# Editing a minibinder against an anchovy tripartite motif protein

The target is tripartite motif-containing protein 16-like protein from Engraulis encrasicolus.

Target sequence: MLHCPSWPGQECSALLCFFPTGEQISIFRPSEPVTREDFLKYSHQLTLDPNTTHNHLKLSEGNRVAERVKMSQSYPDHPDRFNSVIQVMCSEATSTRCYWEVEWSGNEVLIAVSYKGLKRKGNDNDVKLGFNMNCWSLLYQSSYFYFYHNGKLSKLPRAQTPSRIGVYVDHRAGTLSFYSVSDNRTLLHKVETTFAEPLYPAFWLSSYDCKIKLSQ

Starting minibinder: MTRVERFKSRALELIERLQEGDPDAKQAVKELFEEYGIKVPGIDAMSDAELIDLPNHWFFKDLDFDDDDQ

Structure prediction before any mutation:
Amino acid sequence: MLHCPSWPGQECSALLCFFPTGEQISIFRPSEPVTREDFLKYSHQLTLDPNTTHNHLKLSEGNRVAERVKMSQSYPDHPDRFNSVIQVMCSEATSTRCYWEVEWSGNEVLIAVSYKGLKRKGNDNDVKLGFNMNCWSLLYQSSYFYFYHNGKLSKLPRAQTPSRIGVYVDHRAGTLSFYSVSDNRTLLHKVETTFAEPLYPAFWLSSYDCKIKLSQ
Amino acid sequence: MTRVERFKSRALELIERLQEGDPDAKQAVKELFEEYGIKVPGIDAMSDAELIDLPNHWFFKDLDFDDDDQ
């Protein structure tokens, strides 16, 4: 008797199954996305979580825009709020295939994914996107991209500054990919690892006038 | 670029140099911090691991250096 669990959507394509005869069969997963249409099939609506945002980030446009501002915003105290490092986390996580795009402006922005348990208070390495095992980050600083994970900074090959960054996660496969998005999607960096927990998009906006906008 | 942005760009360069084992990077961290008026007691005795954390720590700070009048 063949037993494959039911799965909503297309998440079960790579599971191994055995027939009673001992024969091993892989369950098909959809091919990795290549075209714009492929990526958009994995699009999810994302919003910035107002309970996590630092007081120097102004959220607007239905919590899809964050802007670095000089004047402190009057957000209520919250255990999940970053109180020192100028960061914000999204409300939604992924434990499946997920794709989103981030528009940005300014000279100093970090675009990341993180486990929920990232520390929020203080300014030690356990709080900072990129400085610990709980997060994986693409840093844009003055025309250069860097990959930042567990305190290791890696400068990426020079590329034209895009209008937006695409982020793709295949949680089950343990892949995270960052793309430069213009007319085409050009791979900037790919991570192959094991994700133990759902991933939340997260951002750091350092310089004044830095701004990010979540597409869709 | 603002003075803060220049500091942070140089901090990233030094983080890379420290990771690569550049023997001149430790002195360059000290010079950068002196240039921006950042006093760090005991900096001369810091290990390479401690020194790499120093520019990372300051990179993430909400800084407001006094920009001289233009």

Every structure here, and every gain, loss or lack of effect, is a computed estimate rather than a measurement.

## Variant 1: E13D

What happens when E13, in the binder's first helix, is shortened to aspartate?

Result: The variant is predicted to bind better. Neither side chain makes a lasting contact with the target, so the contacts do not explain the gain. E13D joins the parent sequence, the best design so far and the basis for the next variant.

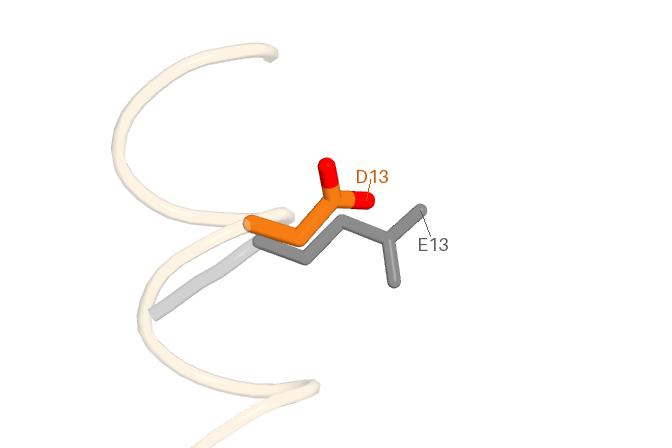
E13D has no target residue near enough to draw; close-ups show old side chains in gray, new ones in orange and target residues in blue. Only one of the repeated predictions is pictured each time, with dashes for its possible hydrogen bonds; some don't hold up in repeat predictions, and the text doesn't count them.

## Variant 2: K8R and F60W

How does the binder respond to K8R in helix 1 together with F60W in helix 3?

Result: The modelled interface improves, and both edits carry forward. R8 keeps the lysine's salt bridge to target E108 and hydrogen bond to S206. W60 lies against target L110, K128 and W204, as F60 does, and also reaches V85, L129 and Y148. The larger ring may cover this mostly nonpolar patch more fully, but neither edit can be credited alone.

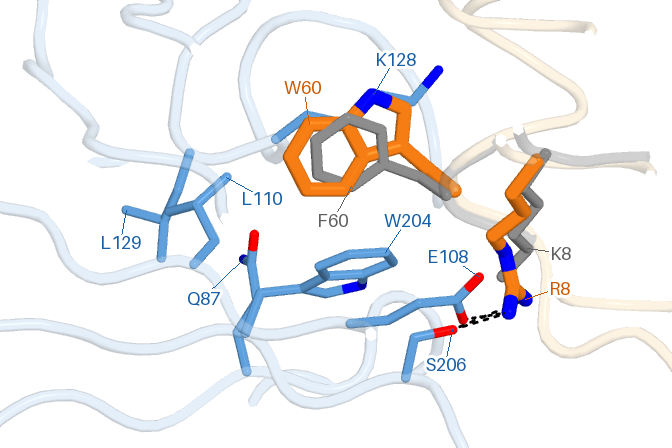
F60W and K8R, with target residues including E108, L110, K128, W204 and S206.

## Variant 3: I15F and D62S

What follows from I15F in helix 1 and D62S in the loop after helix 3?

Result: Computed binding goes down sharply, with no reliable placement on the target. In the parent sequence, which stays, I15 touches target L153, while D62 pairs with R68 and rests against I86. Serine cannot form that salt bridge, and phenylalanine may crowd L153. Either could be responsible.

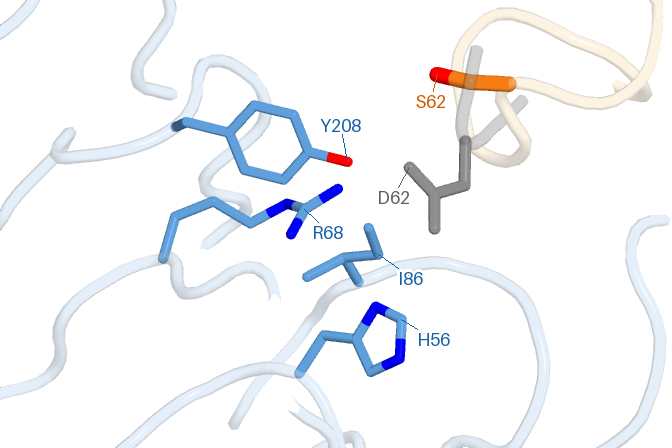
D62S, laid onto the earlier design's pose, with target H56, R68, I86 and Y208.

## Variant 4: V4Q, R8G, L12F and E16D

What do V4Q, R8G, L12F and E16D do together along helix 1?

Result: The variant is expected to be a much weaker binder and is set aside. Its position on the target is uncertain. Glycine removes R8's salt bridge to target E108 and tends to destabilize helices. L12F puts a ring among target L139, Q141, Y146 and L153. E16D shortens a side chain lying against target K155, whereas V4 only grazes E108. The blame cannot be apportioned.

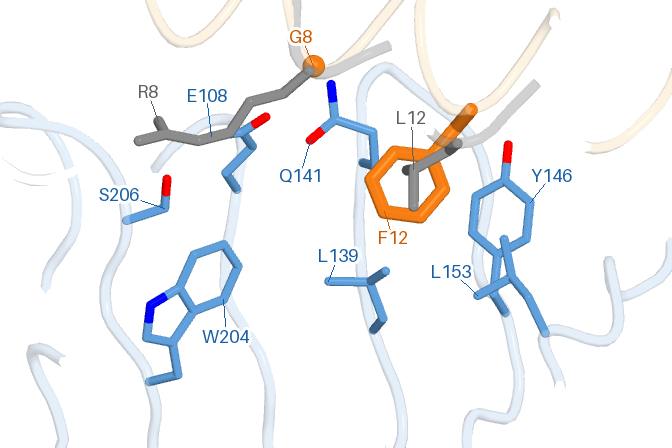
L12F and R8G, with target residues including E108, L139, Y146 and L153.

## Variant 5: K61A

What is the effect of trimming the binder's loop residue K61 to alanine?

Result: This edit is expected to reduce affinity and is not kept. K61 only brushes target N123, and alanine has no persistent contact. So faint an interaction hardly explains the loss; lysine's charge might matter, as the binder's tail is very acidic.

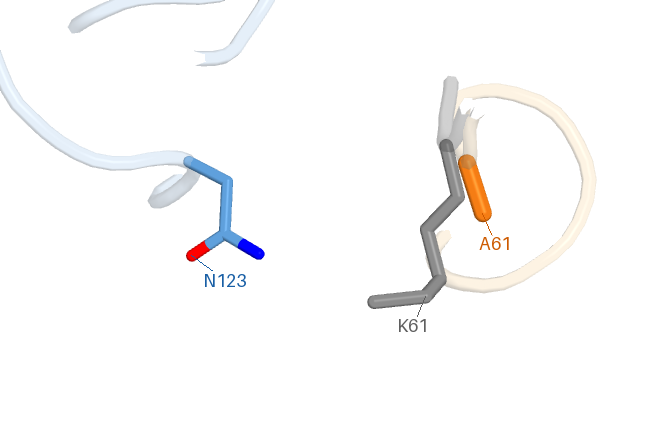
K61A beside target N123.

## Variant 6: L12T

How does the binder fare with L12T, midway along helix 1?

Result: It is predicted to bind far worse, and no dependable complex emerges. L12 nestles among L139, Q141, Y146 and L153 on the target's strands. Threonine is shorter, more polar and less suited to a helix, so it probably fails to fill this largely hydrophobic site. The parent sequence keeps leucine.

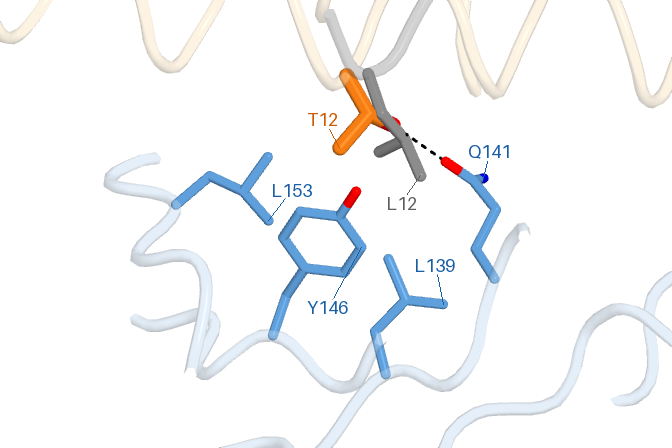
L12T with target L139, Q141, Y146 and L153.

## Variant 7: E16L

What does E16L, one turn further along helix 1, do?

Result: The modelled interface improves greatly. E16 lies against target K155 and hydrogen-bonds to its backbone. Leucine gives up that bond but packs along target L153, S154 and K155. It likely extends the hydrophobic face formed by binder L12 and I15, using the nonpolar stem of K155 as a packing surface. E16L enters the parent sequence.

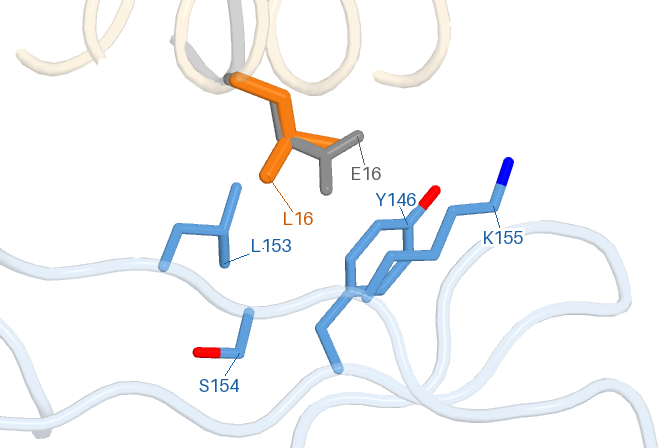
E16L with target Y146, L153, S154 and K155.

## Variant 8: E5Q, L12A, L16A and N56H

What comes of E5Q, L12A and L16A in helix 1, plus N56H in helix 3?

Result: Computed binding falls steeply, the model finds no trustworthy arrangement, and the edits are discarded. The alanines strip away much of the bulk that meets target L153 and its neighbours, a plausible cause. The other edits may contribute: E5 hydrogen-bonds to target N107 and S207, while N56 touches F131 and bonds to Y148.

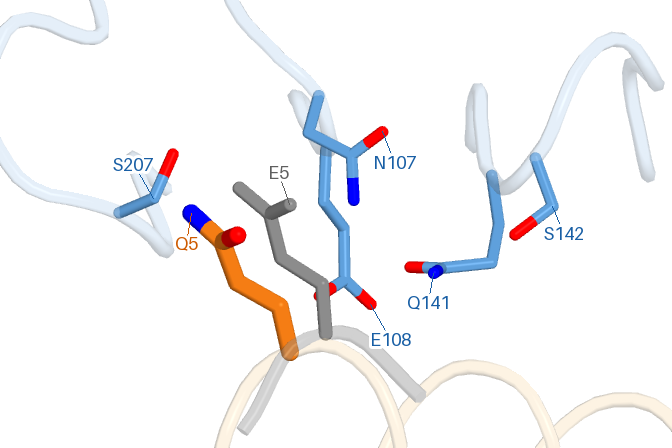
E5Q with target N107, E108, Q141, S142 and S207.

## Variant 9: L12F and D62S

What if L12F in helix 1 is paired with the loop edit D62S?

Result: The pair is expected to reduce affinity greatly, leaving the binding mode unresolved and the parent sequence in place. Phenylalanine may be too bulky for leucine's site by target Y146, and serine forfeits the salt bridge to R68. Each has appeared in an earlier unfavorable combination, but neither is tested alone.

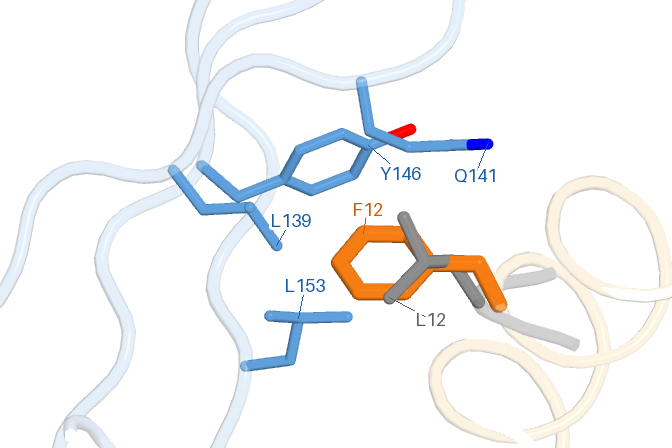
L12F with target L139, Q141, Y146 and L153.

## Variant 10: E5H, L16W, F59W and W60L

How do E5H and L16W in helix 1 combine with F59W and W60L in helix 3?

Result: The modelled interface deteriorates badly, with no credible docking, so none is retained. Tryptophan may overfill the spaces where L16 meets target L153 and F59 meets L139 and W204. W60L removes an aromatic ring from beside W204, and E5H alters a hydrogen-bonding partner of N107. Their separate effects are unknown.

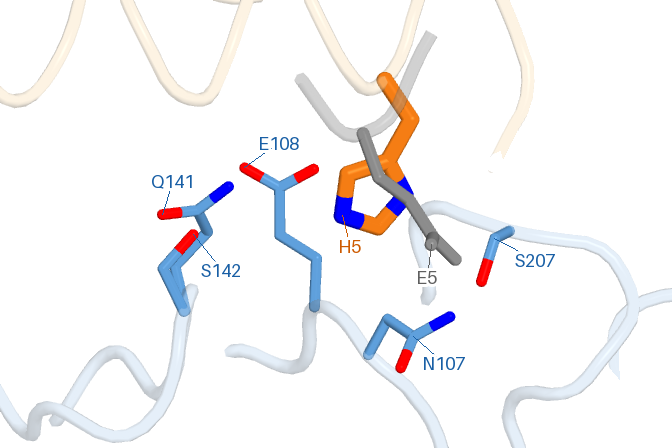
E5H with target N107, E108, Q141, S142 and S207.

## Variant 11: R8E

What does reversing a charge in helix 1 with R8E do?

Result: The variant is predicted to bind far worse, and R8 stays. The salt bridge to target E108 and hydrogen bond to S206 vanish, leaving two acidic side chains close together. Their repulsion is a likely cause. New links from binder D13 to target K155 and from binder H57 to target K128 do not compensate.

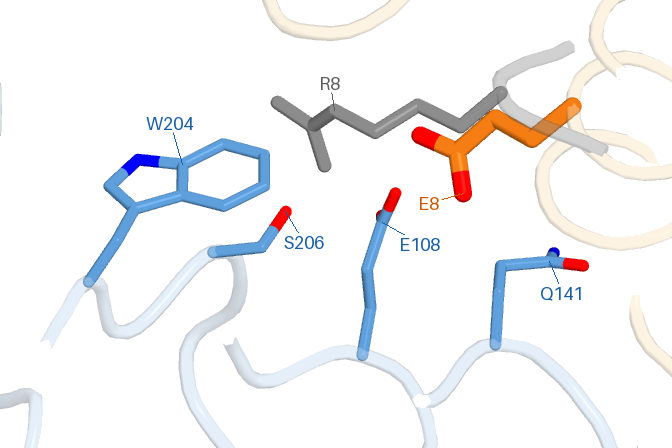
R8E with target E108, Q141, W204 and S206.

## Variant 12: E5S, L12F, L16T and N56L

What happens with E5S, L12F and L16T in helix 1 and N56L in helix 3?

Result: A much weaker binder is expected, with no convincing fit to the target, and the variant is dropped. Both leucines facing target L153 are replaced, which may spoil the packing. N56L also removes the hydrogen bond to target Y148, and E5S shortens the reach toward S207. No single edit can be blamed.

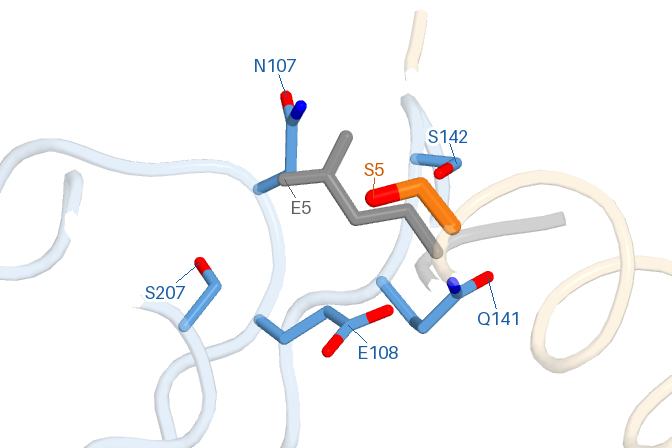
E5S with target N107, E108, Q141, S142 and S207.

## Variant 13: E50Q

How does neutralizing a helix 3 charge with E50Q affect the binder?

Result: Computed binding is essentially unchanged. Neither residue engages the target consistently, so this charge appears to matter little. The parent sequence keeps E50.

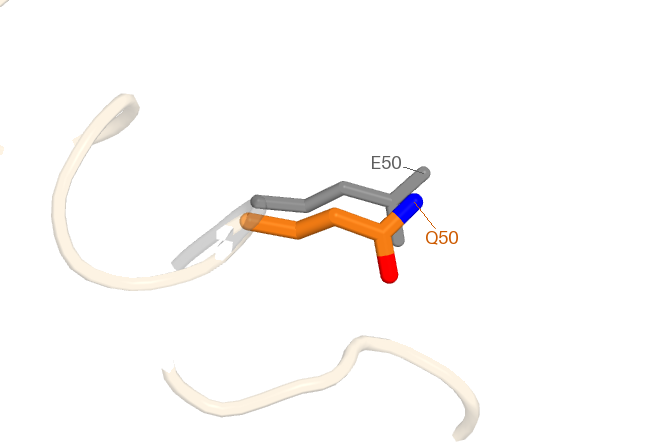
E50Q, with no target residue near enough to draw.

## Variant 14: K61A

What does the loop edit K61A do now that the parent sequence carries L16?

Result: It is again predicted to bind worse, and K61 remains. As before, only a glancing contact with target N123 is lost. The agreement strengthens the case for lysine without revealing the reason.

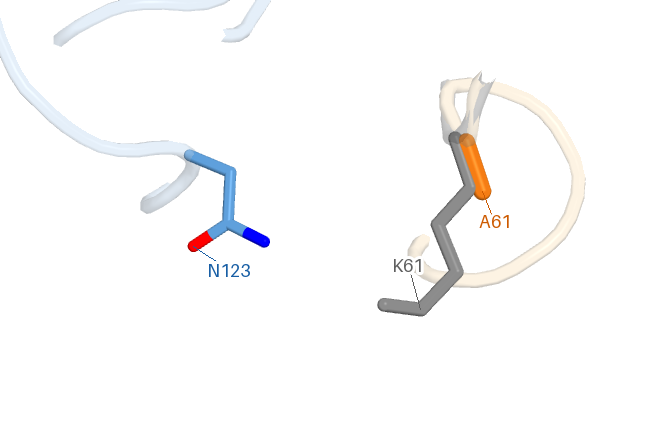
K61A next to target N123.

## Variant 15: M1V

What is the effect of M1V at the binder's N terminus?

Result: Expected affinity stays about level, and the edit is not adopted. Methionine rests on target S142, while valine makes no regular contact. This peripheral interaction seems dispensable.

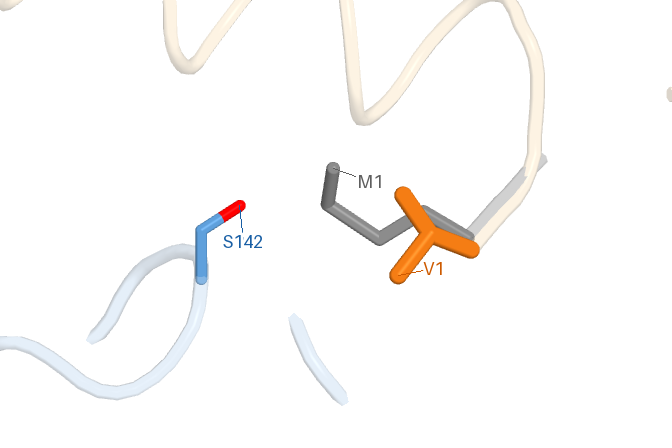
M1V beside target S142.

## Variant 16: E5D

What follows from shortening E5, early in helix 1, with E5D?

Result: The modelled interface deteriorates, so E5 is kept. Aspartate preserves the hydrogen bond to target N107 and the backbone bond to Q141, but loses the bond to S207 and the packing against S207 and E108. It may still pay for a negative charge near E108 while offering less in return.

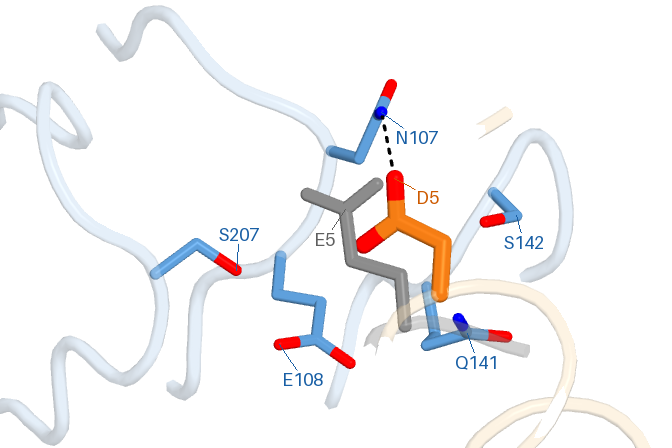
E5D with target N107, E108, Q141, S142 and S207.

## Variant 17: V4K, P55L, N56A and W60F

How does V4K in helix 1 fare alongside P55L, N56A and W60F in helix 3?

Result: The set is expected to enhance affinity, and this variant becomes the parent sequence. K4 lightly touches target E108 and Y208, adding positive charge near an acid. Position 55 has no stable contact before or after, though replacing proline may steady the helix. A56 stays against target F131 but loses the bond to Y148. F60 keeps tryptophan's partners except L129, and binder F59 gains contact with target Q141. The benefit cannot be assigned to one edit.

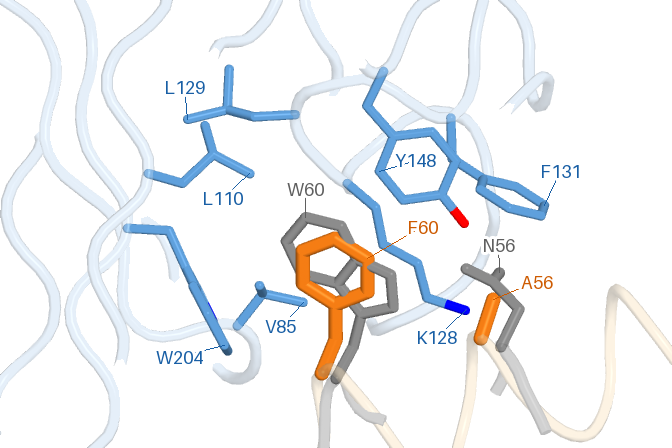
W60F and N56A, with target residues including L110, K128, F131, Y148 and W204.

## Variant 18: E5S

What does E5S in helix 1 do on its own?

Result: The variant is predicted to bind about as well, and the parent sequence stands. Serine loses the hydrogen bond to target S207 and glutamate's packing, but keeps the bonds to N107 and Q141 and adds one to E108. Binder R8 also comes to rest on target Q141. Unlike aspartate, serine removes the repulsion with E108, which may offset its losses.

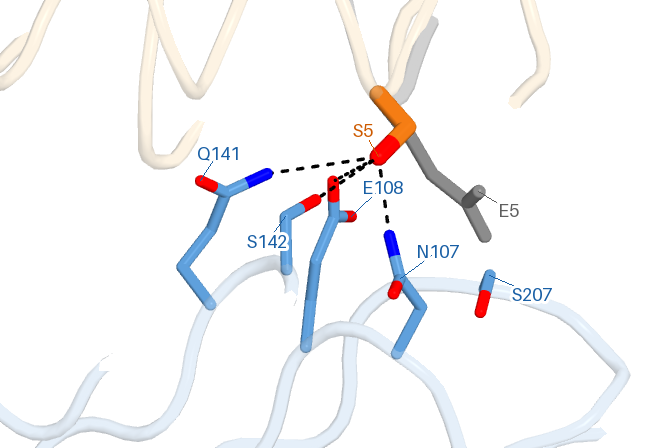
E5S with target N107, E108, Q141, S142 and S207.

## The final design

Variant 17 is the best overall and is predicted to bind far better than the starting design, with a confidently modelled interface. It carries V4K, K8R, E13D, E16L, P55L and N56A, and position 60 has returned to phenylalanine.

Final sequence: MTRKERFRSRALDLILRLQEGDPDAKQAVKELFEEYGIKVPGIDAMSDAELIDLLAHWFFKDLDFDDDDQ

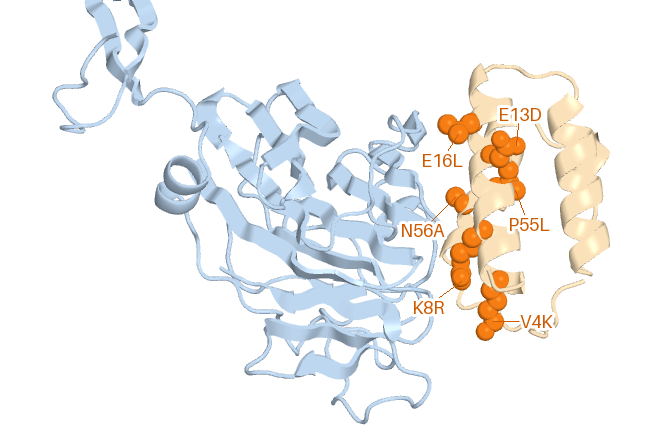
The final complex, with the target pale blue, the binder pale orange and side chains that differ from the start as orange spheres.

## What this target wants

The predictions favor a hydrophobic face on binder helix 1. L12 sits among target L139, Q141, Y146 and L153, with I15 and L16 continuing along L153. Leucine is strongly preferred to threonine at position 12 and to glutamate at position 16. Binder Q19 adds a hydrogen bond to the target backbone at L153.

They also favor a positive side chain at binder position 8, facing target E108. Position 5 accepts glutamate or serine as a hydrogen-bonding partner for target N107.

On helix 3, the favored designs place aromatic residues at positions 59 and 60 against target W204, with either phenylalanine or tryptophan at 60. Alanine is tolerated at position 56, beside target F131. These designs also retain K61 and the salt bridge from D62 to target R68.

The predictions argue against R8E, L12T, E5D and K61A individually. Removing D62's charge, or introducing larger aromatics at positions 12, 15, 16 or 59, also looks risky, although that evidence comes only from combined edits.